Client: The target is a homeodomain-like domain-containing protein from Actinomycetes, possibly just one domain of it, and my binder is an antibody Fv.

Target: MSDADLSARIRSADPAVGLRAVGALHRLAEQVEAVHVELARAEGWSWEQIGDALGVSRQSIHAKYGKGR

Starting Fv: VH: QVQLEQSGAEVKKPGSSVKVSCKASGPFSGYNVISWVRQAPGQGLEWMGRIITVKDKANYAQKFQGRVTFTADKSTATSYMELRSLKSEDTAVYYCARFYYDPDGTPVDVWGLGTTVTVSS VL: DIVMTQSPLSLPVIPGEPASISCRSSQSLLDSDGDNALDWYLQKPGQSPQLLIYLVSNRASGVPDRFSGSGSGTDFTLTISRVEAEDVGVYYCLQHLQKASLTFGGGTKLEIK

Predicted structure:
């Protein structure tokens, strides 16, 4: 799904279309987050630094990812 | 899921160089950290170093510092390991590997099938 | 570099019996997040290595619960509660405390008597 397609769906008057677009945005955000968490950890960032950048608590991000490197 | 495809086996003479490729596939494949690990016949795993491909930033194990170079081509999602001044002791299987997270935060560890490099006169 | 020492080098086991593999690091693997940066890998005959246990005690996806890990600081143990034929291979510990300088243990070959 392209960025243009997603942008159009966000503006839909049909809530079924709009809510599915919100679901797609969440999945994309999770994918992008996972990639950048990998990179940050490789560069020695603590979970606190990652949480600060994401606007979430250290405890929250550590619980999700703190099972790996 | 990410997959790592390595170049084929190589036979080299002492003193020459070898360059092994590792192509990553999957979403955001230009955003990866690739590790290189070798294994001589009958021996254990030996970490050689890693490259952060989007930054073209590499770190090498002390044993290989000065003899190995990691590079990356972000447009093709391909990483390279070049080992110079080859000796018979460099005969090994060379693996590329990636550790990453799926969208749920679950760690995934992916290894290439390995590239056999044989150094003989 | 952090030195990782595994024992035993070879571990013959009767099927159905437990097995235990030791890994010792030259310095503490406890990081600033409170995690011990120690993983276990299995390399089955003719295969690439595969992640078995991460951060001491967490099983990777698809790993049977007969595999467990324990330890902290400098001393770590991998335990197989009941060895099966498919468990044969070489087990390696890996430290990743230093993100730019990883170190494998020397390996422990598990084989069936």

Where is the site?

Consultant: It covers a helix from E30 to E43, nearby W47 and R58, and the C-terminal stretch from H62 to R69. Target residues have no prefix, while H: and L: mark the antibody's heavy and light chains, each numbered sequentially. All structures and binding effects here are computed estimates that only experiments could confirm.

Client: H:I52 in CDR-H2 rests against E43, and H:G105 in CDR-H3 grazes K64 and Y65. Do H:I52→S and H:G105→Y favour or disfavour binding?

Consultant: They strongly disfavour predicted binding, so the starting design remains the parent. The mutant has no reliable placement on the target. Serine may give up useful packing, or tyrosine may crowd a spot sized for glycine.

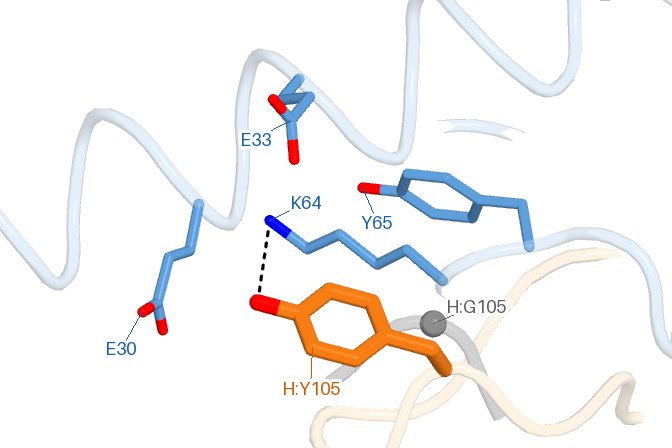
H:G105→Y near E30, K64 and Y65, with the old residue gray, the new one orange and the target blue. Throughout, dashed lines are the polar contacts of just the one model drawn; only those that persist from model to model count as bonds in the text.

Client: H:A58 in CDR-H2 has no consistent target contact, and L:H96 in CDR-L3 lies against R69. Are H:A58→P and L:H96→F tolerated without loss of affinity?

Consultant: Yes, and predicted affinity even improves, making this the parent. The contacts stay the same and don't explain the gain. Phenylalanine may offer arginine a better aromatic face, or proline may stiffen its loop.

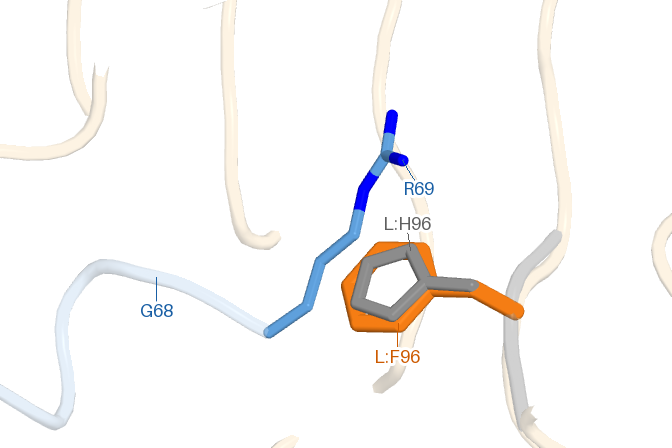
L:H96→F beside G68 and R69.

Client: H:Y101 in CDR-H3 sits against V37, E38, Y65 and G68 and hydrogen-bonds to R69's backbone. Framework residue L:Y54 leans on K67. Is the mutant with H:Y101→F and L:Y54→L a poorer binder than the parent?

Consultant: No, it is predicted to bind far better, and both changes carry forward. H:F101 keeps the packing without the hydrogen bond, while L:L54 only skims K67. The partly nonpolar pocket may prefer a ring without a hydroxyl, though either change could be responsible.

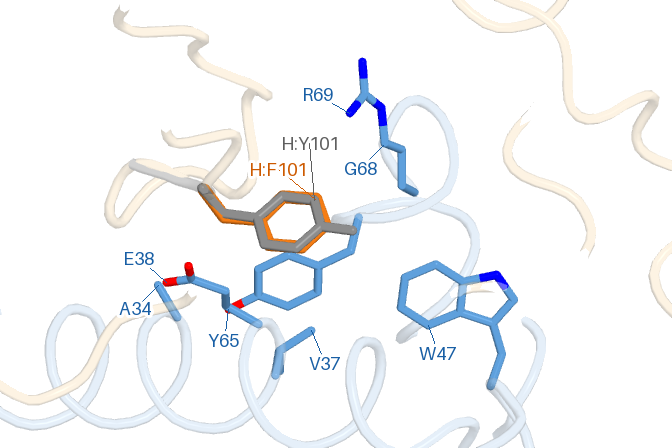
H:Y101→F among V37, E38, Y65, G68 and R69.

Client: H:P27 in CDR-H1 contacts Q31, and H:Y100 in CDR-H3 contacts E38. What do H:P27→H and H:Y100→D do to binding?

Consultant: They heavily disfavour it in the model, so the parent stays. Histidine leaves Q31, and aspartate hardly reaches E38. H:N32 gains hydrogen bonds to V35 and E38, but H:F28 loses V32 and V35, and H:V33 loses its backbone bond to E38. CDR-H1 seems to shift, and an acid near E38 may be repelled.

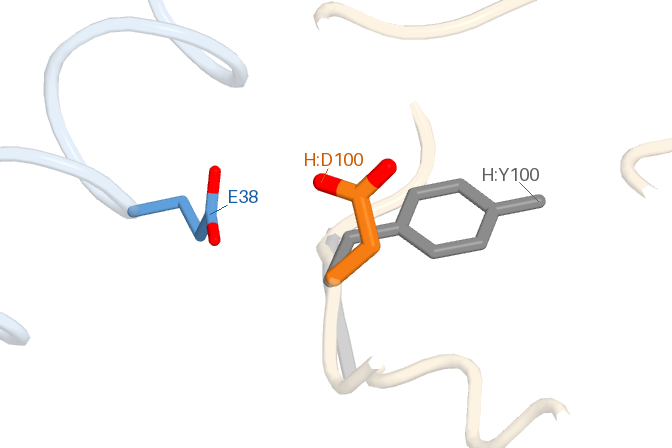
H:Y100→D with E38.

Client: In CDR-H3, H:D102 brushes A34, and H:D104 sits near the similarly charged E30. Are H:D102→E and H:D104→S tolerated?

Consultant: Yes, with predicted affinity about unchanged, and the parent is kept. Glutamate brushes A34 and Y65, serine brushes K64, and H:P107 loses K67. Removing the acid near E30 brings no net gain in this pairing.

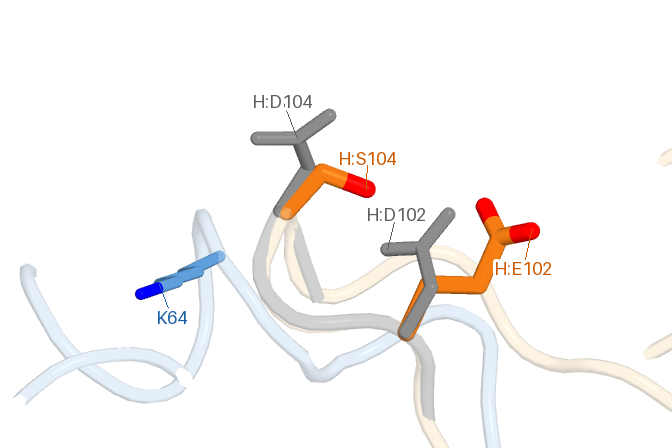
H:D102→E and H:D104→S with K64.

Client: L:D39 in CDR-L1 forms a salt bridge with R69, which also rests on L:F96. Do L:D39→E and L:F96→D make a poorer binder?

Consultant: Yes, a far poorer one by prediction, so neither is kept. Neither acid holds a target contact, H:F99 loses G68 and R69, and H:F101 loses G68. New hydrogen bonds from L:D33 and L:D35 to W47 don't compensate. R69 apparently needs a well-shaped pocket more than extra negative charge.

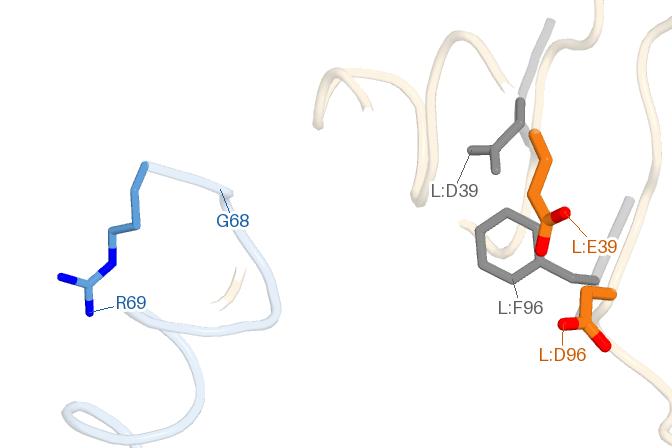
L:D39→E and L:F96→D near G68 and R69.

Client: H:N32 in CDR-H1 lightly touches E38 and L39. L:K99 in CDR-L3 lies against R41, positive beside positive. Do H:N32→Q and L:K99→F favour binding?

Consultant: They disfavour predicted binding, and the parent stands. Glutamine grazes only E38, and phenylalanine settles against E43 and G44. The like-charge pairing is gone, so the contacts give no clear reason for the loss.

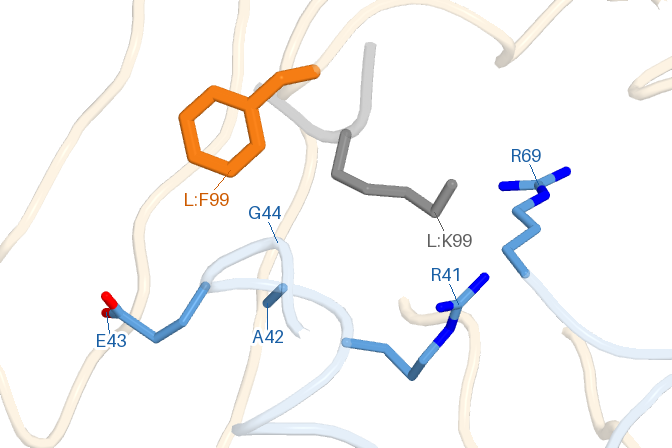
L:K99→F near R41, E43 and G44.

Client: H:R50 in CDR-H2 hydrogen-bonds to A42's backbone, and H:P107 in CDR-H3 covers K67 and G68. Does affinity survive H:R50→I and H:P107→I?

Consultant: No, predicted affinity drops sharply, so both are discarded. H:I50 cannot make that hydrogen bond, and H:I107 keeps only G68. H:Y31 gains V35, but H:F99 and H:F101 lose G68, suggesting that proline helps shape the loop around the target's tail.

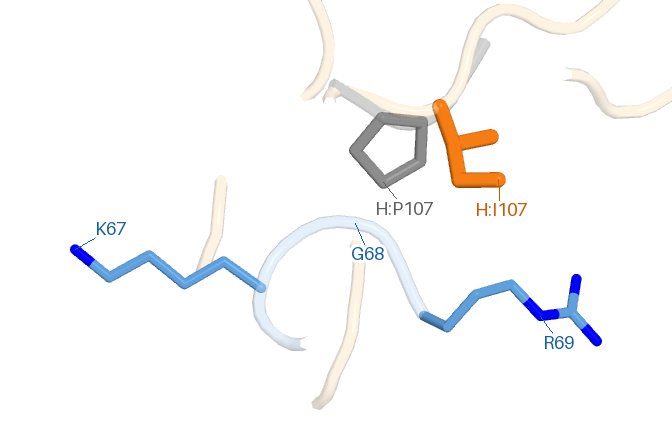
H:P107→I beside K67, G68 and R69.

Client: L:D33 in CDR-L1 lies against W47 and forms a salt bridge with R58, while L:N58 in CDR-L2 contacts K67. Is the mutant with L:D33→W and L:N58→Q a poorer binder?

Consultant: Yes, it is expected to be much poorer, and the parent holds. Tryptophan spreads over W47, R58 and H62, and glutamine keeps K67. Broader packing probably cannot replace the salt bridge.

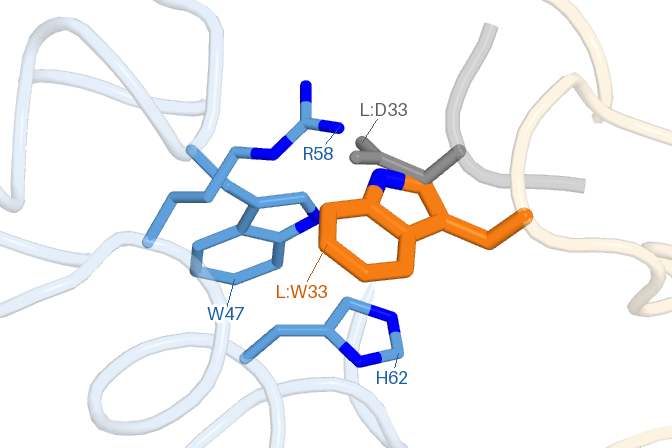
L:D33→W with W47, R58 and H62.

Client: H:G30 in CDR-H1 makes no lasting target contact, and H:D102 just brushes A34. Which way do H:G30→D and H:D102→L move binding?

Consultant: They favour predicted binding, and this mutant becomes the parent. Neither gains a direct contact, but H:Y31 now meets V35, and H:D104 no longer sits close to E30. The benefit may be indirect, through loop shape or less negative charge on CDR-H3.

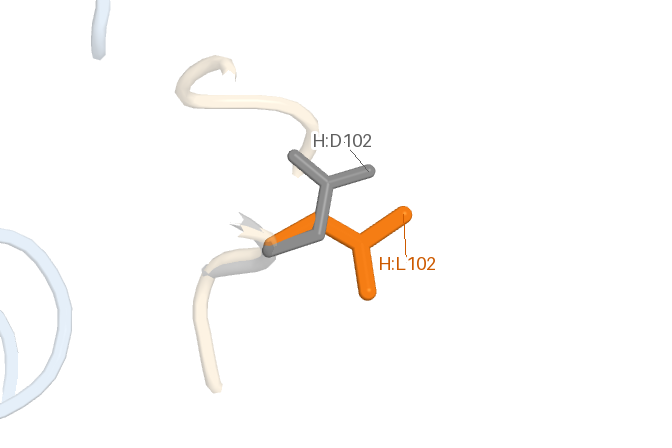
H:D102→L, with no target residue close enough to be drawn.

Client: H:F99 in CDR-H3 presses on G68 and R69, and L:F96 on R69. Are H:F99→L and L:F96→Y tolerated?

Consultant: No, modelled affinity falls, so the parent is unchanged. Both still reach R69, but leucine misses G68, and H:P107 loses K67. A flat ring at H:99 may cover the tail better, though the added hydroxyl at L:96 could also cost something.

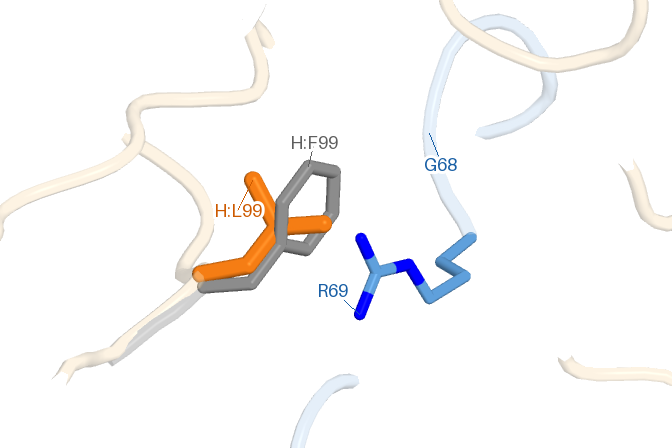
H:F99→L beside G68 and R69.

Client: H:F101 nestles among V37, E38, Y65 and G68, and L:D35 in CDR-L1 hydrogen-bonds to H62. Do H:F101→N and L:D35→I give a poorer binder?

Consultant: Yes, far poorer in the prediction, and neither carries forward. Asparagine keeps only Y65, isoleucine has no stable contact, L:D33 loses W47, and L:N58 loses K67. An underfilled pocket and a missing hydrogen bond probably both contribute.

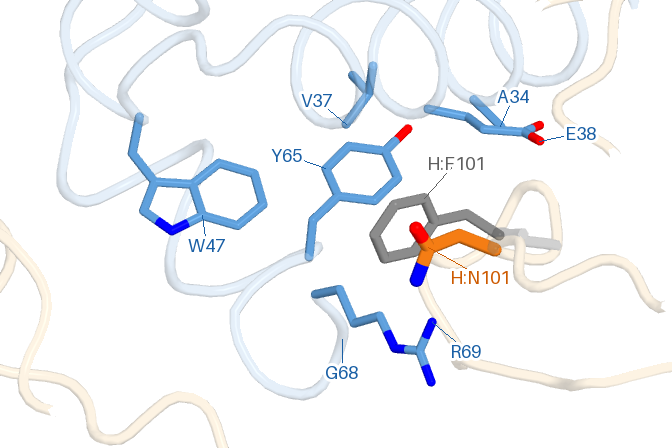
H:F101→N among V37, E38, Y65 and G68.

Client: L:D35 bonds to H62, and L:D39 pairs with R69. Do L:D35→Y and L:D39→Y favour or disfavour binding?

Consultant: They greatly disfavour computed binding, leaving the parent in place. No dependable binding arrangement emerges. Bulky neutral rings presumably suit neither site, where short acids meet polar partners.

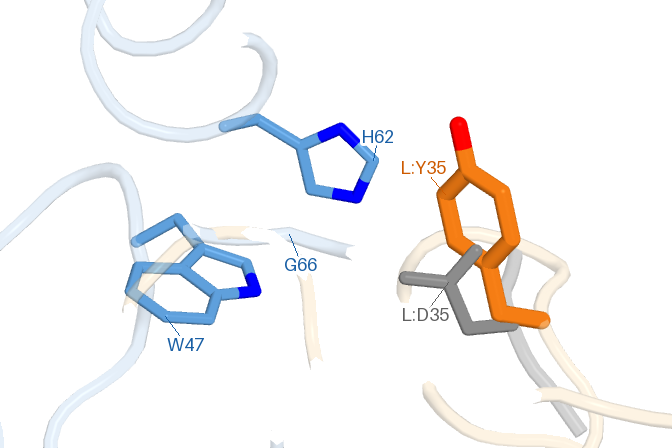
L:D35→Y laid onto the parent's pose, near W47, H62 and G66.

Client: H:F99 covers G68 and R69, while L:D33 engages W47 and R58. Are H:F99→K and L:D33→Q tolerated without loss?

Consultant: No, much of the predicted affinity is lost, and the parent remains. Lysine only grazes E38. Glutamine contacts S46 and bonds to W47's backbone, but the R58 salt bridge goes. L:D35 also loses H62, and L:D39 and L:Y41 lose R69. A positive charge in the arginine's pocket may push the tail away.

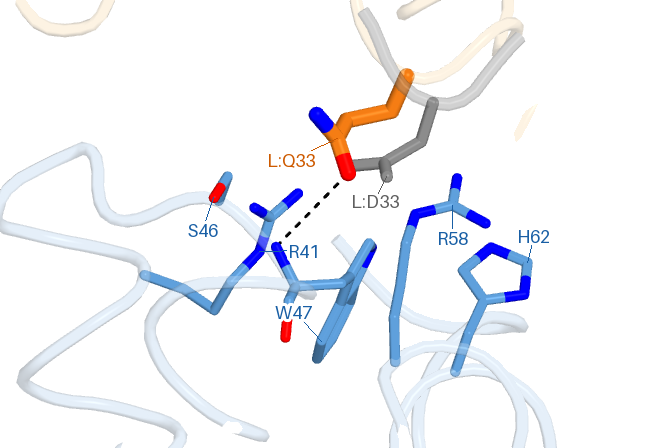
L:D33→Q near S46, W47, R58 and H62.

Client: H:Y100 now only skims E38, and H:F101 contacts V37, E38, Y65 and G68. Is the mutant with H:Y100→P and H:F101→Y a poorer binder?

Consultant: Yes, it is predicted to be far poorer, so the parent stays. Proline meets R69, and tyrosine keeps only E38. H:V33 loses its bond to E38, while H:F99 and H:P107 lose G68. Tyrosine at H:101 packs well in earlier parents, so proline distorting the loop is a plausible cause.

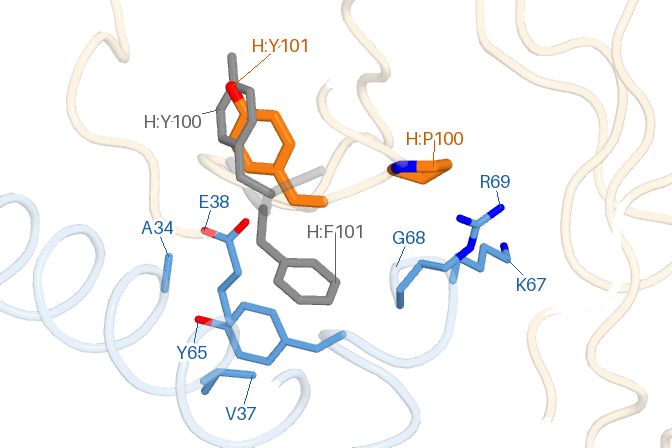
H:Y100→P and H:F101→Y near V37, E38, Y65, G68 and R69.

Client: Which design is best overall?

Consultant: The current parent, carrying H:G30→D, H:A58→P, H:Y101→F, H:D102→L, L:Y54→L and L:H96→F. It is predicted to bind far better than the start, with a confidently modelled interface.

Final Fv: VH: QVQLEQSGAEVKKPGSSVKVSCKASGPFSDYNVISWVRQAPGQGLEWMGRIITVKDKPNYAQKFQGRVTFTADKSTATSYMELRSLKSEDTAVYYCARFYFLPDGTPVDVWGLGTTVTVSS VL: DIVMTQSPLSLPVIPGEPASISCRSSQSLLDSDGDNALDWYLQKPGQSPQLLILLVSNRASGVPDRFSGSGSGTDFTLTISRVEAEDVGVYYCLQFLQKASLTFGGGTKLEIK

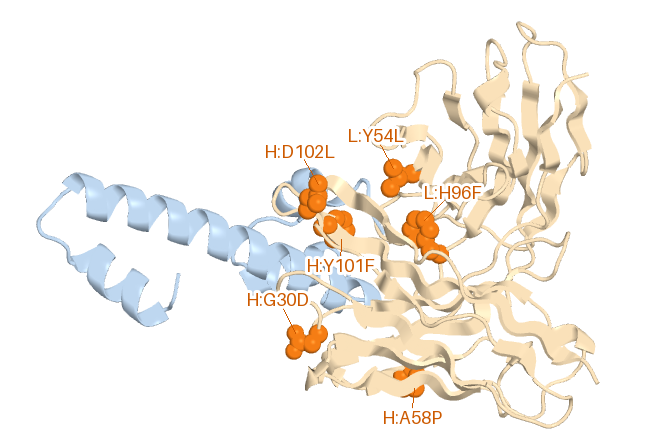
The whole final complex, with the target pale blue, the binder pale orange and side chains that differ from the start as orange spheres.

Client: What does this target want from a binder?

Consultant: Since the changes come in pairs, individual preferences are inferences. The predictions favour phenylalanine at H:101 between the helix and Y65, and at H:99 and L:96 around R69, with H:P107 against the tail. They favour short acids at L:33, L:35 and L:39, facing R58, H62 and R69.

Along the helix, the model has H:P27, H:F28, H:Y31, H:I52 and H:V54 providing nonpolar packing. H:R98 pairs with E38, H:K55 and H:K57 pair with E43, and H:R50 bonds to A42's backbone.

The predictions argue against putting charges in place of the rings around R69, trading the CDR-L1 acids for neutral residues, shrinking H:101, or placing aspartate or proline at H:100.